The starting design is a 116-residue nanobody (VHH) that sits across several strands of the acyl-CoA thioester hydrolase YbgC, reaching an adjoining loop and nearby helices. None of these binders was made or assayed; all structures and binding effects are computed.

Target sequence: MNDESPGFVWPIRVYYEDTDAGGVVYYANYLKFMERARSEWLRSLGFEQDLLLQQDGIIFAVRQVELGYHAPARFNDNLEVIARLSQKGRASLTFFQEVVRPSDSQLLCRGTIKIACVNMETMRPTPIPKKLLMEIPDVD

Starting binder: QLQLVESGGGLVQAGGSLRLSCTASGSTALWGWFRQGPGKEREFVAVIDRHSGITYYVDSVKGRFTISRDNAKNTLYLQMNSLKSEDTAVYYCAAINSSVDMTAYWGKGTRVTVSS

The two are predicted to dock like this:
């Protein structure tokens, strides 16, 4: 099982633009925070998404989201966004992701995000480039 | 099936602006614009990921074109500024629906002609 590791962690501060009139983060913005963590995870493997598009003609698109919301984040909270790879396919990756607030050890949001590698010439799923697939850790 | 209807094409002088619209009949995951110029292959122009809000642009339009969406109207926009003759093309709205099969759907296109 691949979850003894804490996963890749990315810090986020909540700004006013992230919140509704009641001062809490919009549910949709948790997906944006989670995407930043996945983008930085990919960067840590040595890959820039703009170069993957330019050179390989691919992007990663979200195909499925299952999230549970436990507690609100508010303006000026410091959050940690966790991304842990839970499944590695030829053309897709599945992440288990969490958003936590370390100051009070509060879980805010958690769930599963499935992404697909999409060929931008065809708008269809395509295998992850081999150079990238070789750098992605295997999942037991 | 997901239906996509483009509008807003037309004739415009070089340096001018035009706004394209695409209305969708259902949920989209990746949504964007492609174009096919005279005698050319269809090319990616701009897309937006519904979940993250991230936008992607082909290099030749960066800084000139802006993609956006209105969720309430389920409508995608392409604001095209500083138009050049090489932007002349049929512009197609395209989307991947949110279903498990990731099926791509295409509109019938709207013609944009940029005169010099």
């Amino acid at each position: 099982m691949n979850d003894e590791s804490p996963g890749f962690v990315w810090p986020i501060r909540v700004y006013y633009e992230d919140t509704d009139a009641g001062g809490v983060v919009y549910y949709a913005n948790y997906l944006k925070f989670m995407e930043r963590a996945r983008s930085e995870w990919l960067r840590s493997l040595g890959f820039e998404q703009d170069l993957l598009l330019q050179q390989d003609g691919i992007i990663f698109a979200v195909r499925q989201v299952e999230l549970g919301y436990h507690a609100p984040a508010r303006f000026n909270d410091n959050l940690e966004v966790i991304a842990r790879l839970s499944q590695k396919g030829r053309a897709s990756l599945t992440f288990f992701q969490e958003v936590v607030r370390p100051s009070d050890s509060q879980l805010l949001c958690r769930g599963t995000i499935k992404i697909a590698c999409v060929n931008m010439e065809t708008m269809r799923p395509t295998p992850i480039p081999k150079k990238l697939l070789m750098e992605i850790p295997d999942v037991d | 099936q997901l239906q996509l209807v483009e509008s807003g094409g037309g004739l415009v002088q070089a340096g001018g602006s035009l706004r394209l619209s695409c209305t969708a009949s259902g949920s989209t995951a990746l949504w964007g614009w492609f174009r096919q110029g005279p005698g050319k292959e269809r090319e990616f122009v701009a897309v937006i990921d519904r979940h993250s809000g991230i936008t992607y642009y082909v290099d030749s339009v960066k800084g000139r074109f802006t993609i956006s969406r209105d969720n309430a109207k389920n409508t995608l926009y392409l604001q095209m500024n500083s138009l050049k003759s090489e932007d002349t093309a049929v512009y197609y709205c395209a989307a991947i629906n949110s279903s498990v099969d990731m099926t791509a759907y295409w509109g019938k296109g709207t013609r944009v002609t940029v005169s010099s």

Numbering runs sequentially along each chain and follows no antibody scheme. Binder residues Phe34, Phe44 and Val47 meet target Met120, while Leu30, Phe34, Ala94, Ile96 and Ala104 gather around target Met123. Binder Asp49 and Val100 form hydrogen bonds to target Val62 and Arg63, respectively. Each mutant is built on and compared with the current lead, the best design so far.

## Mutant 1: p.Ala104Gly

This replacement removes the methyl group of binder Ala104, which rests against target Met123. Upon p.Ala104Gly, the complex is predicted to form about as readily, and the starting design remains the lead. Gly104 only grazes Met123, so the methyl contact probably contributes little.

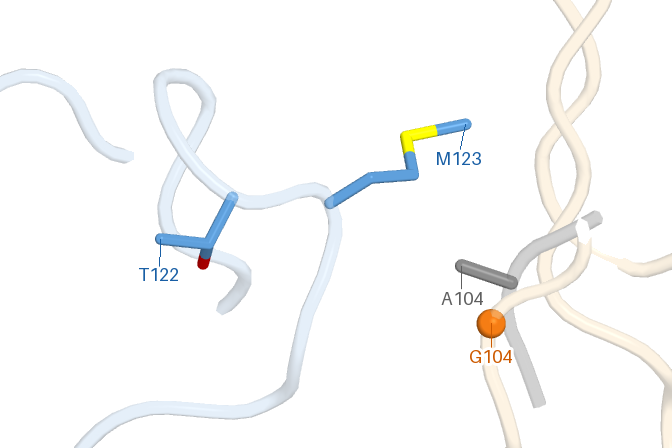
The p.Ala104Gly site, with the old side chain in gray, the new residue in orange, and target Thr122 and Met123 in blue. Each close-up shows one of several predicted models, with close polar atoms joined by dashes; some don't hold up in repeat predictions, and the text doesn't count them.

## Mutant 2: p.Ser52Ile/p.Ala95Val

Binder Ser52 lies against target Glu35, and Ala95 brushes target Met123. For this variant, we would expect binding to be far weaker than the current lead's, and neither replacement is kept. The nanobody adopts a different pose, with Ile52 against target Asp50. A hydrocarbon may suit the acidic Glu35 poorly, or valine may crowd position 95; the pair cannot separate these explanations.

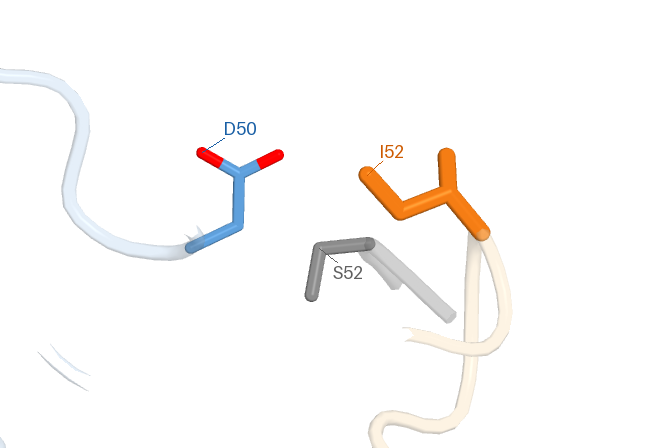
The p.Ser52Ile replacement and target Asp50, with the old binder laid onto the new pose.

## Mutant 3: p.Leu30Ala/p.Val100Leu

Binder Leu30 nestles among target Ile59, Ala61 and Met123, and the Val100 backbone hydrogen-bonds to target Arg63. Judged against the current lead, the pair confers greatly diminished predicted binding and is dropped. No reliable pose emerges. Shortening Leu30 plausibly leaves a hydrophobic gap, though Leu100 may also contribute.

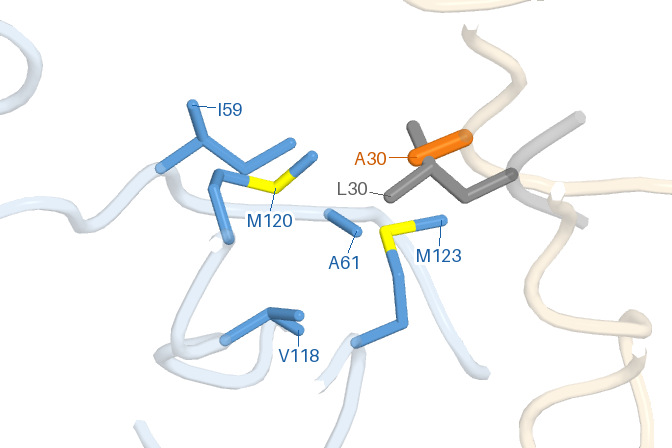
The p.Leu30Ala replacement with target Ile59, Ala61, Val118, Met120 and Met123.

## Mutant 4: p.Val47Gln

Binder Val47 touches Met120 in the target's loop. Put simply, p.Val47Gln is predicted to make the binder stick much less tightly, so valine stays. The mutant cannot be placed on the target with confidence. Glutamine is longer and polar, and burying its amide beside methionine probably costs hydrogen bonds to water with little in return.

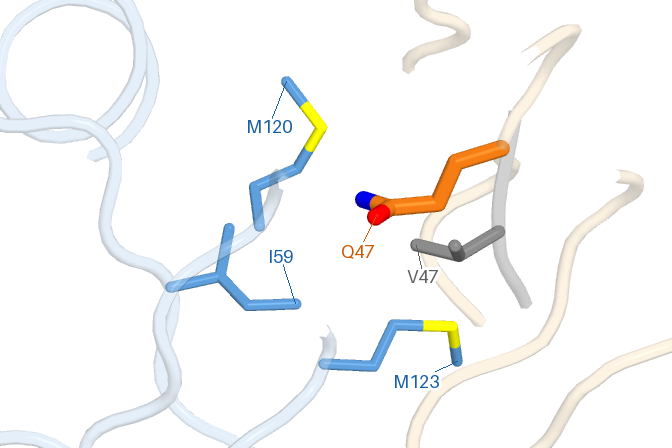
The p.Val47Gln replacement with target Ile59, Met120 and Met123.

## Mutant 5: p.Ile96Phe

Binder Ile96 fits against target Val118 and Met123. The binder with p.Ile96Phe is a far weaker predicted hit than the current lead and is set aside. Phe96 still meets Met123 but trades Val118 for target Pro125. Both side chains are hydrophobic, so shape is the likely issue: a flat ring may not fit where branched isoleucine does.

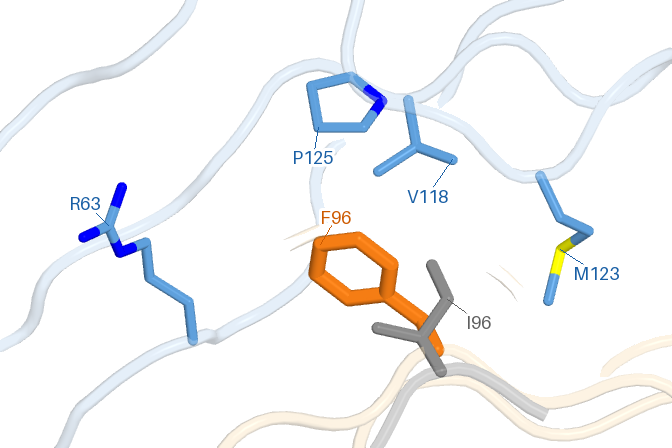
The p.Ile96Phe replacement with target Arg63, Val118, Met123 and Pro125.

## Mutant 6: p.His51Val

Binder His51 leans on target Val62 and Val65. By the model's reckoning, the p.His51Val variant is about as good a binder as the current lead, which is unchanged. Val51 keeps the Val62 contact and meets target Leu31 in place of Val65, apparently an even exchange.

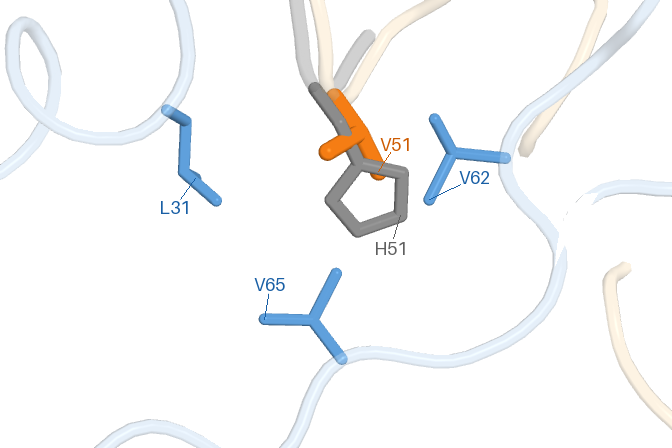
The p.His51Val replacement with target Leu31, Val62 and Val65.

## Mutant 7: p.Ala29Phe

Binder Ala29 makes only glancing contact with target Val62. Upon p.Ala29Phe, the complex is predicted to form more readily, and this mutant becomes the current lead. The ring lies along target Ala61, Val62 and Arg63, while neighboring binder Leu30 gains contact with target Val118. Phenylalanine probably helps by covering strand surface that a methyl group cannot reach.

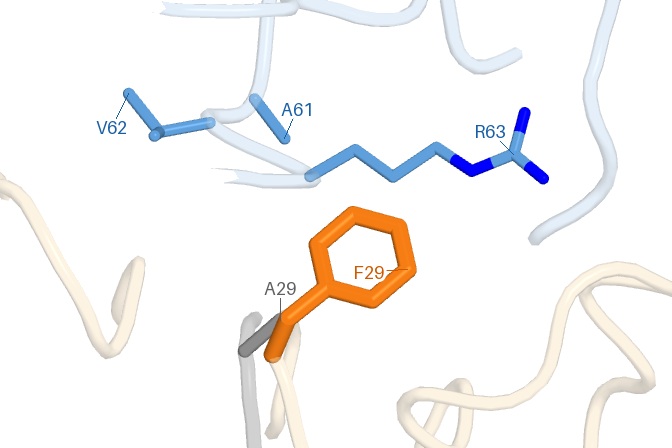
The p.Ala29Phe replacement with target Ala61, Val62 and Arg63.

## Mutant 8: p.Leu30Val/p.Ala95Leu

Binder Leu30 now touches target Ile59, Ala61, Val118 and Met123, whereas Ala95 scarcely reaches Met123. For this variant, we would expect far weaker binding than the current lead's, so both replacements are discarded. Its pose is uncertain. Valine may be too short for the patch, or leucine too bulky at 95. Both positions figured in earlier losses, but neither has been changed alone.

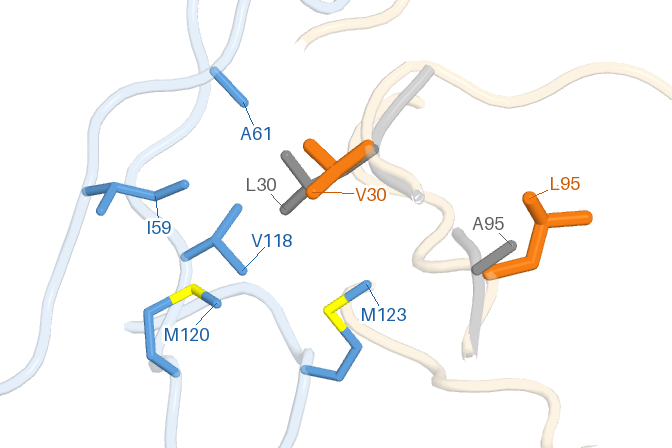
The p.Leu30Val/p.Ala95Leu variant laid onto the earlier design's pose, with target Ile59, Ala61, Val118, Met120 and Met123.

## Mutant 9: p.Trp31Phe/p.Val100Glu

Binder Trp31 skims target Met123, and Val100 makes its backbone hydrogen bond to target Arg63. Judged against the current lead, the pair confers essentially no change in predicted binding and is not carried forward. Phe31 remains peripheral, and Glu100 loses the hydrogen bond, hardly touching Arg63 despite their opposite charges. New packing of binder Asp49 against target Val62, and binder Trp106 against Met123, may compensate.

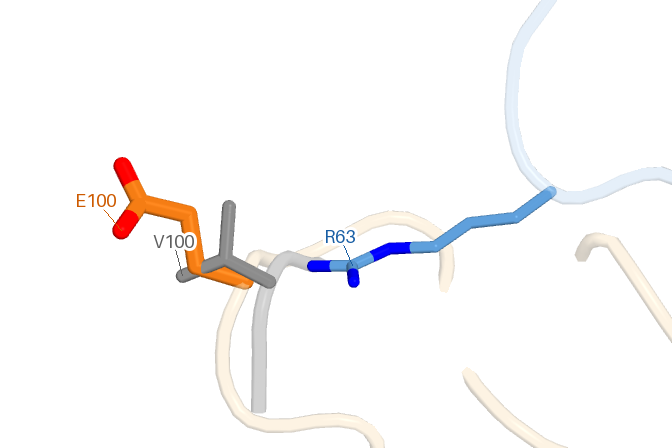
The p.Val100Glu replacement with target Arg63.

## Mutant 10: p.Ser52Thr

In the current lead, binder Ser52 only brushes Lys32 and Glu35 on a target helix. Put simply, p.Ser52Thr is expected to make the binder stick more tightly, giving a new lead. Thr52 settles against Glu35, and binder Trp106 gains contact with target Met123. Threonine probably adds packing while keeping a hydroxyl suited to this polar surface, which the isoleucine of mutant 2 lacks.

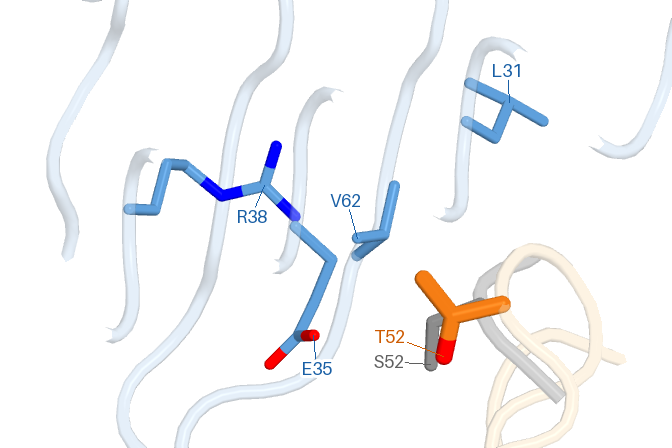
The p.Ser52Thr replacement with target Leu31, Glu35, Arg38 and Val62.

## Mutant 11: p.Trp31Met/p.Val100Pro

Binder Trp31 grazes target Met123, and Val100 now touches target Arg63 only lightly. The binder with both replacements is a stronger predicted hit and becomes the current lead. Met31 has no consistent target contact and Pro100 stays marginal, so their own contacts do not explain the gain. Binder Phe29, however, now reaches target Ala116. Proline may stiffen its loop, or methionine may let nearby residues settle; neither can be credited alone.

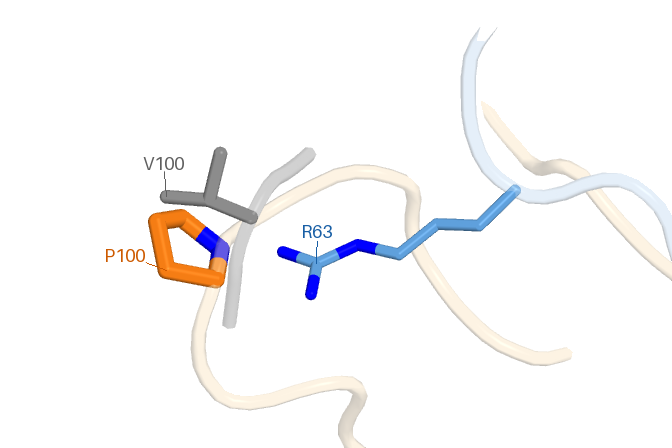
The p.Val100Pro replacement with target Arg63.

## Mutant 12: p.Phe29Tyr/p.Val47Ser

Binder Phe29 covers target Ala61, Arg63 and Ala116, and Val47 meets target Met120. By the model's reckoning, this variant is a far weaker binder than the current lead, and it is dropped. Tyr29 keeps the same partners, but Ser47 only skims target Ile59 and Met120. Although binder Leu30 picks up Met120, Phe44 loses target Leu53, and Tyr56 loses a hydrogen bond to the target Phe60 backbone. Together with mutant 4, this suggests that position 47 needs a nonpolar side chain, though the tyrosine hydroxyl may also carry a cost.

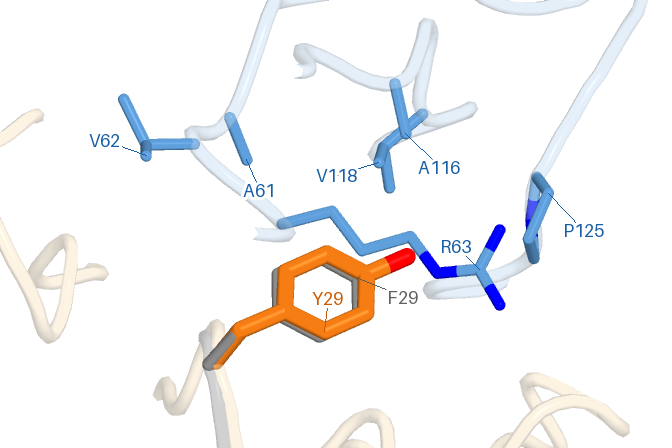
The p.Phe29Tyr replacement with target Ala61, Val62, Arg63, Ala116, Val118 and Pro125.

## Mutant 13: p.Asp49Phe/p.Thr52Tyr

Binder Asp49 rests on target Val62 and hydrogen-bonds to its backbone, while Thr52 contacts target Glu35. With both replacements, the complex is predicted to form far less readily, and the lead stands. No dependable pose is found. Phenylalanine cannot reproduce aspartate's hydrogen bond, and either ring may overcrowd the interface.

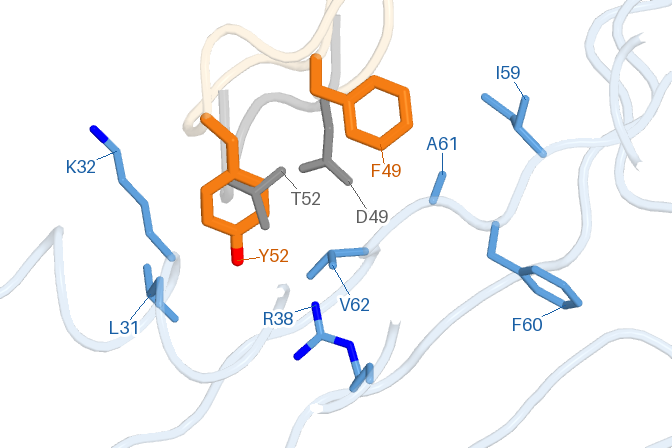
The p.Asp49Phe/p.Thr52Tyr replacements with target Leu31, Lys32, Arg38 and Ile59 through Val62.

## Mutant 14: p.His51Phe

Binder His51 now touches target Val62, Arg63 and Val65 and hydrogen-bonds to the Val62 backbone. For the p.His51Phe variant, we would expect binding on par with the current lead's, so histidine stays. Phe51 adds contact with target Gln64 but gives up that hydrogen bond, and binder Tyr56 loses its bond to target Phe60. Broader packing may offset the lost polar interactions.

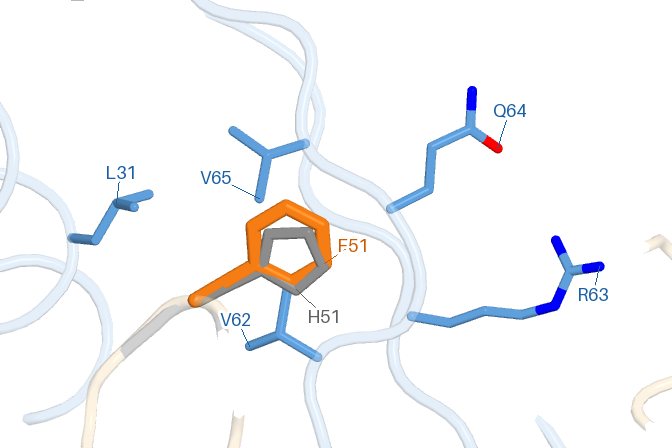
The p.His51Phe replacement with target Leu31 and Val62 through Val65.

## Mutant 15: p.Asn97Asp

Binder Asn97 has no persistent contact with the target. Judged against the current lead, p.Asn97Asp confers no appreciable change in computed binding and is not adopted. Asp97 also stays clear of the target, probably leaving its new charge without a partner there.

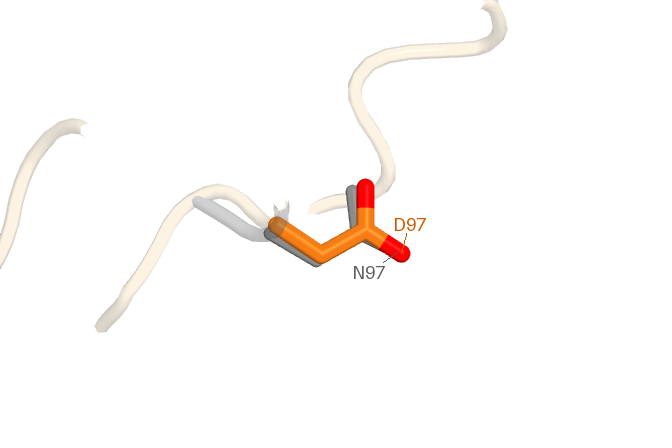
The p.Asn97Asp replacement, with no target residue close enough to be drawn.

## Mutant 16: p.Ser99Asp

The backbone of binder Ser99 hydrogen-bonds to target Arg63. Put simply, p.Ser99Asp is predicted to leave the binder sticking much as before, and the lead is unchanged. Asp99 makes only slight contact with Arg63, and the bond from binder Tyr56 to target Phe60 disappears. Neither hydrogen bond seems essential, although longer-range attraction to the arginine could mask a cost.

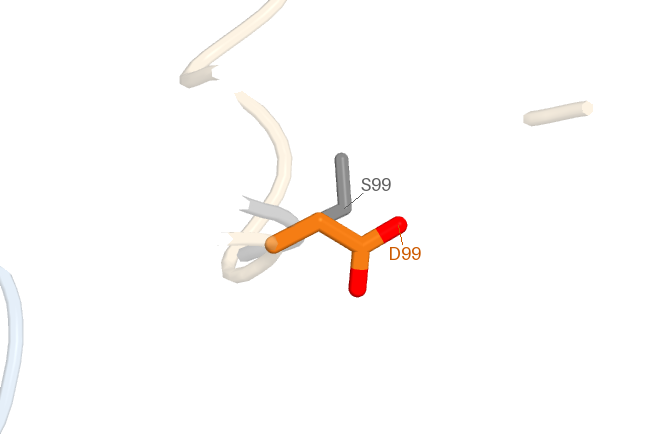
The p.Ser99Asp replacement, with no target residue near enough to show.

## The best design and what YbgC favors

The best of the series is mutant 11, which carries p.Ala29Phe/p.Trp31Met/p.Ser52Thr/p.Val100Pro relative to the start. It is predicted to bind far better than the starting design, and its interface is modelled with confidence.

Final binder: QLQLVESGGGLVQAGGSLRLSCTASGSTFLMGWFRQGPGKEREFVAVIDRHTGITYYVDSVKGRFTISRDNAKNTLYLQMNSLKSEDTAVYYCAAINSSPDMTAYWGKGTRVTVSS

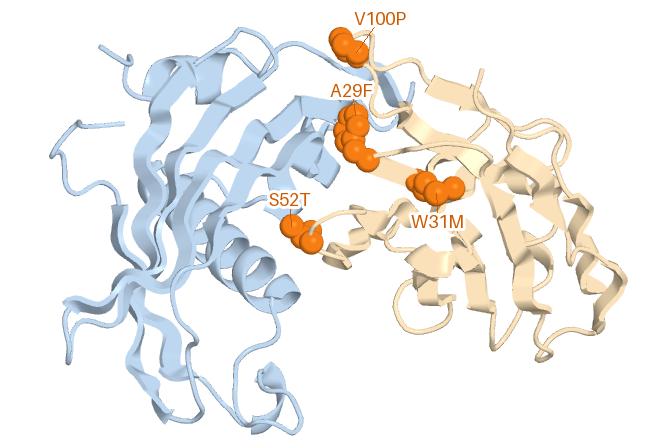
The whole final complex, with the target in pale blue, the binder in pale orange and side chains that differ from the start as orange spheres.

The predictions favor a closely fitted hydrophobic surface over target Ile59, Ala61, Val118, Met120 and Met123. On the binder, this means a compact nonpolar residue at 47, branched isoleucine at 96 and probably leucine at 30, supported by Phe34, Phe44 and Tyr56. They also favor phenylalanine at 29 to cover the target strand, and a small hydroxyl-bearing residue at 52, with threonine preferred to serine beside target Glu35. Binder Met31 and Pro100 are favored as a pair. Binder Asp49 seems worth keeping for its bond to the target backbone, though its role is not isolated.

Binder positions 51, 97, 99 and 104 tolerate the replacements tried without a predicted gain, and acidic residues at 99 or 100 show no evident benefit from target Arg63. The predictions argue against a polar residue at 47 and a phenyl ring at 96. Less certainly, because the evidence comes from paired replacements, they also argue against shortening Leu30, enlarging Ala95, or placing bulky hydrophobic or aromatic side chains at 49 and 52.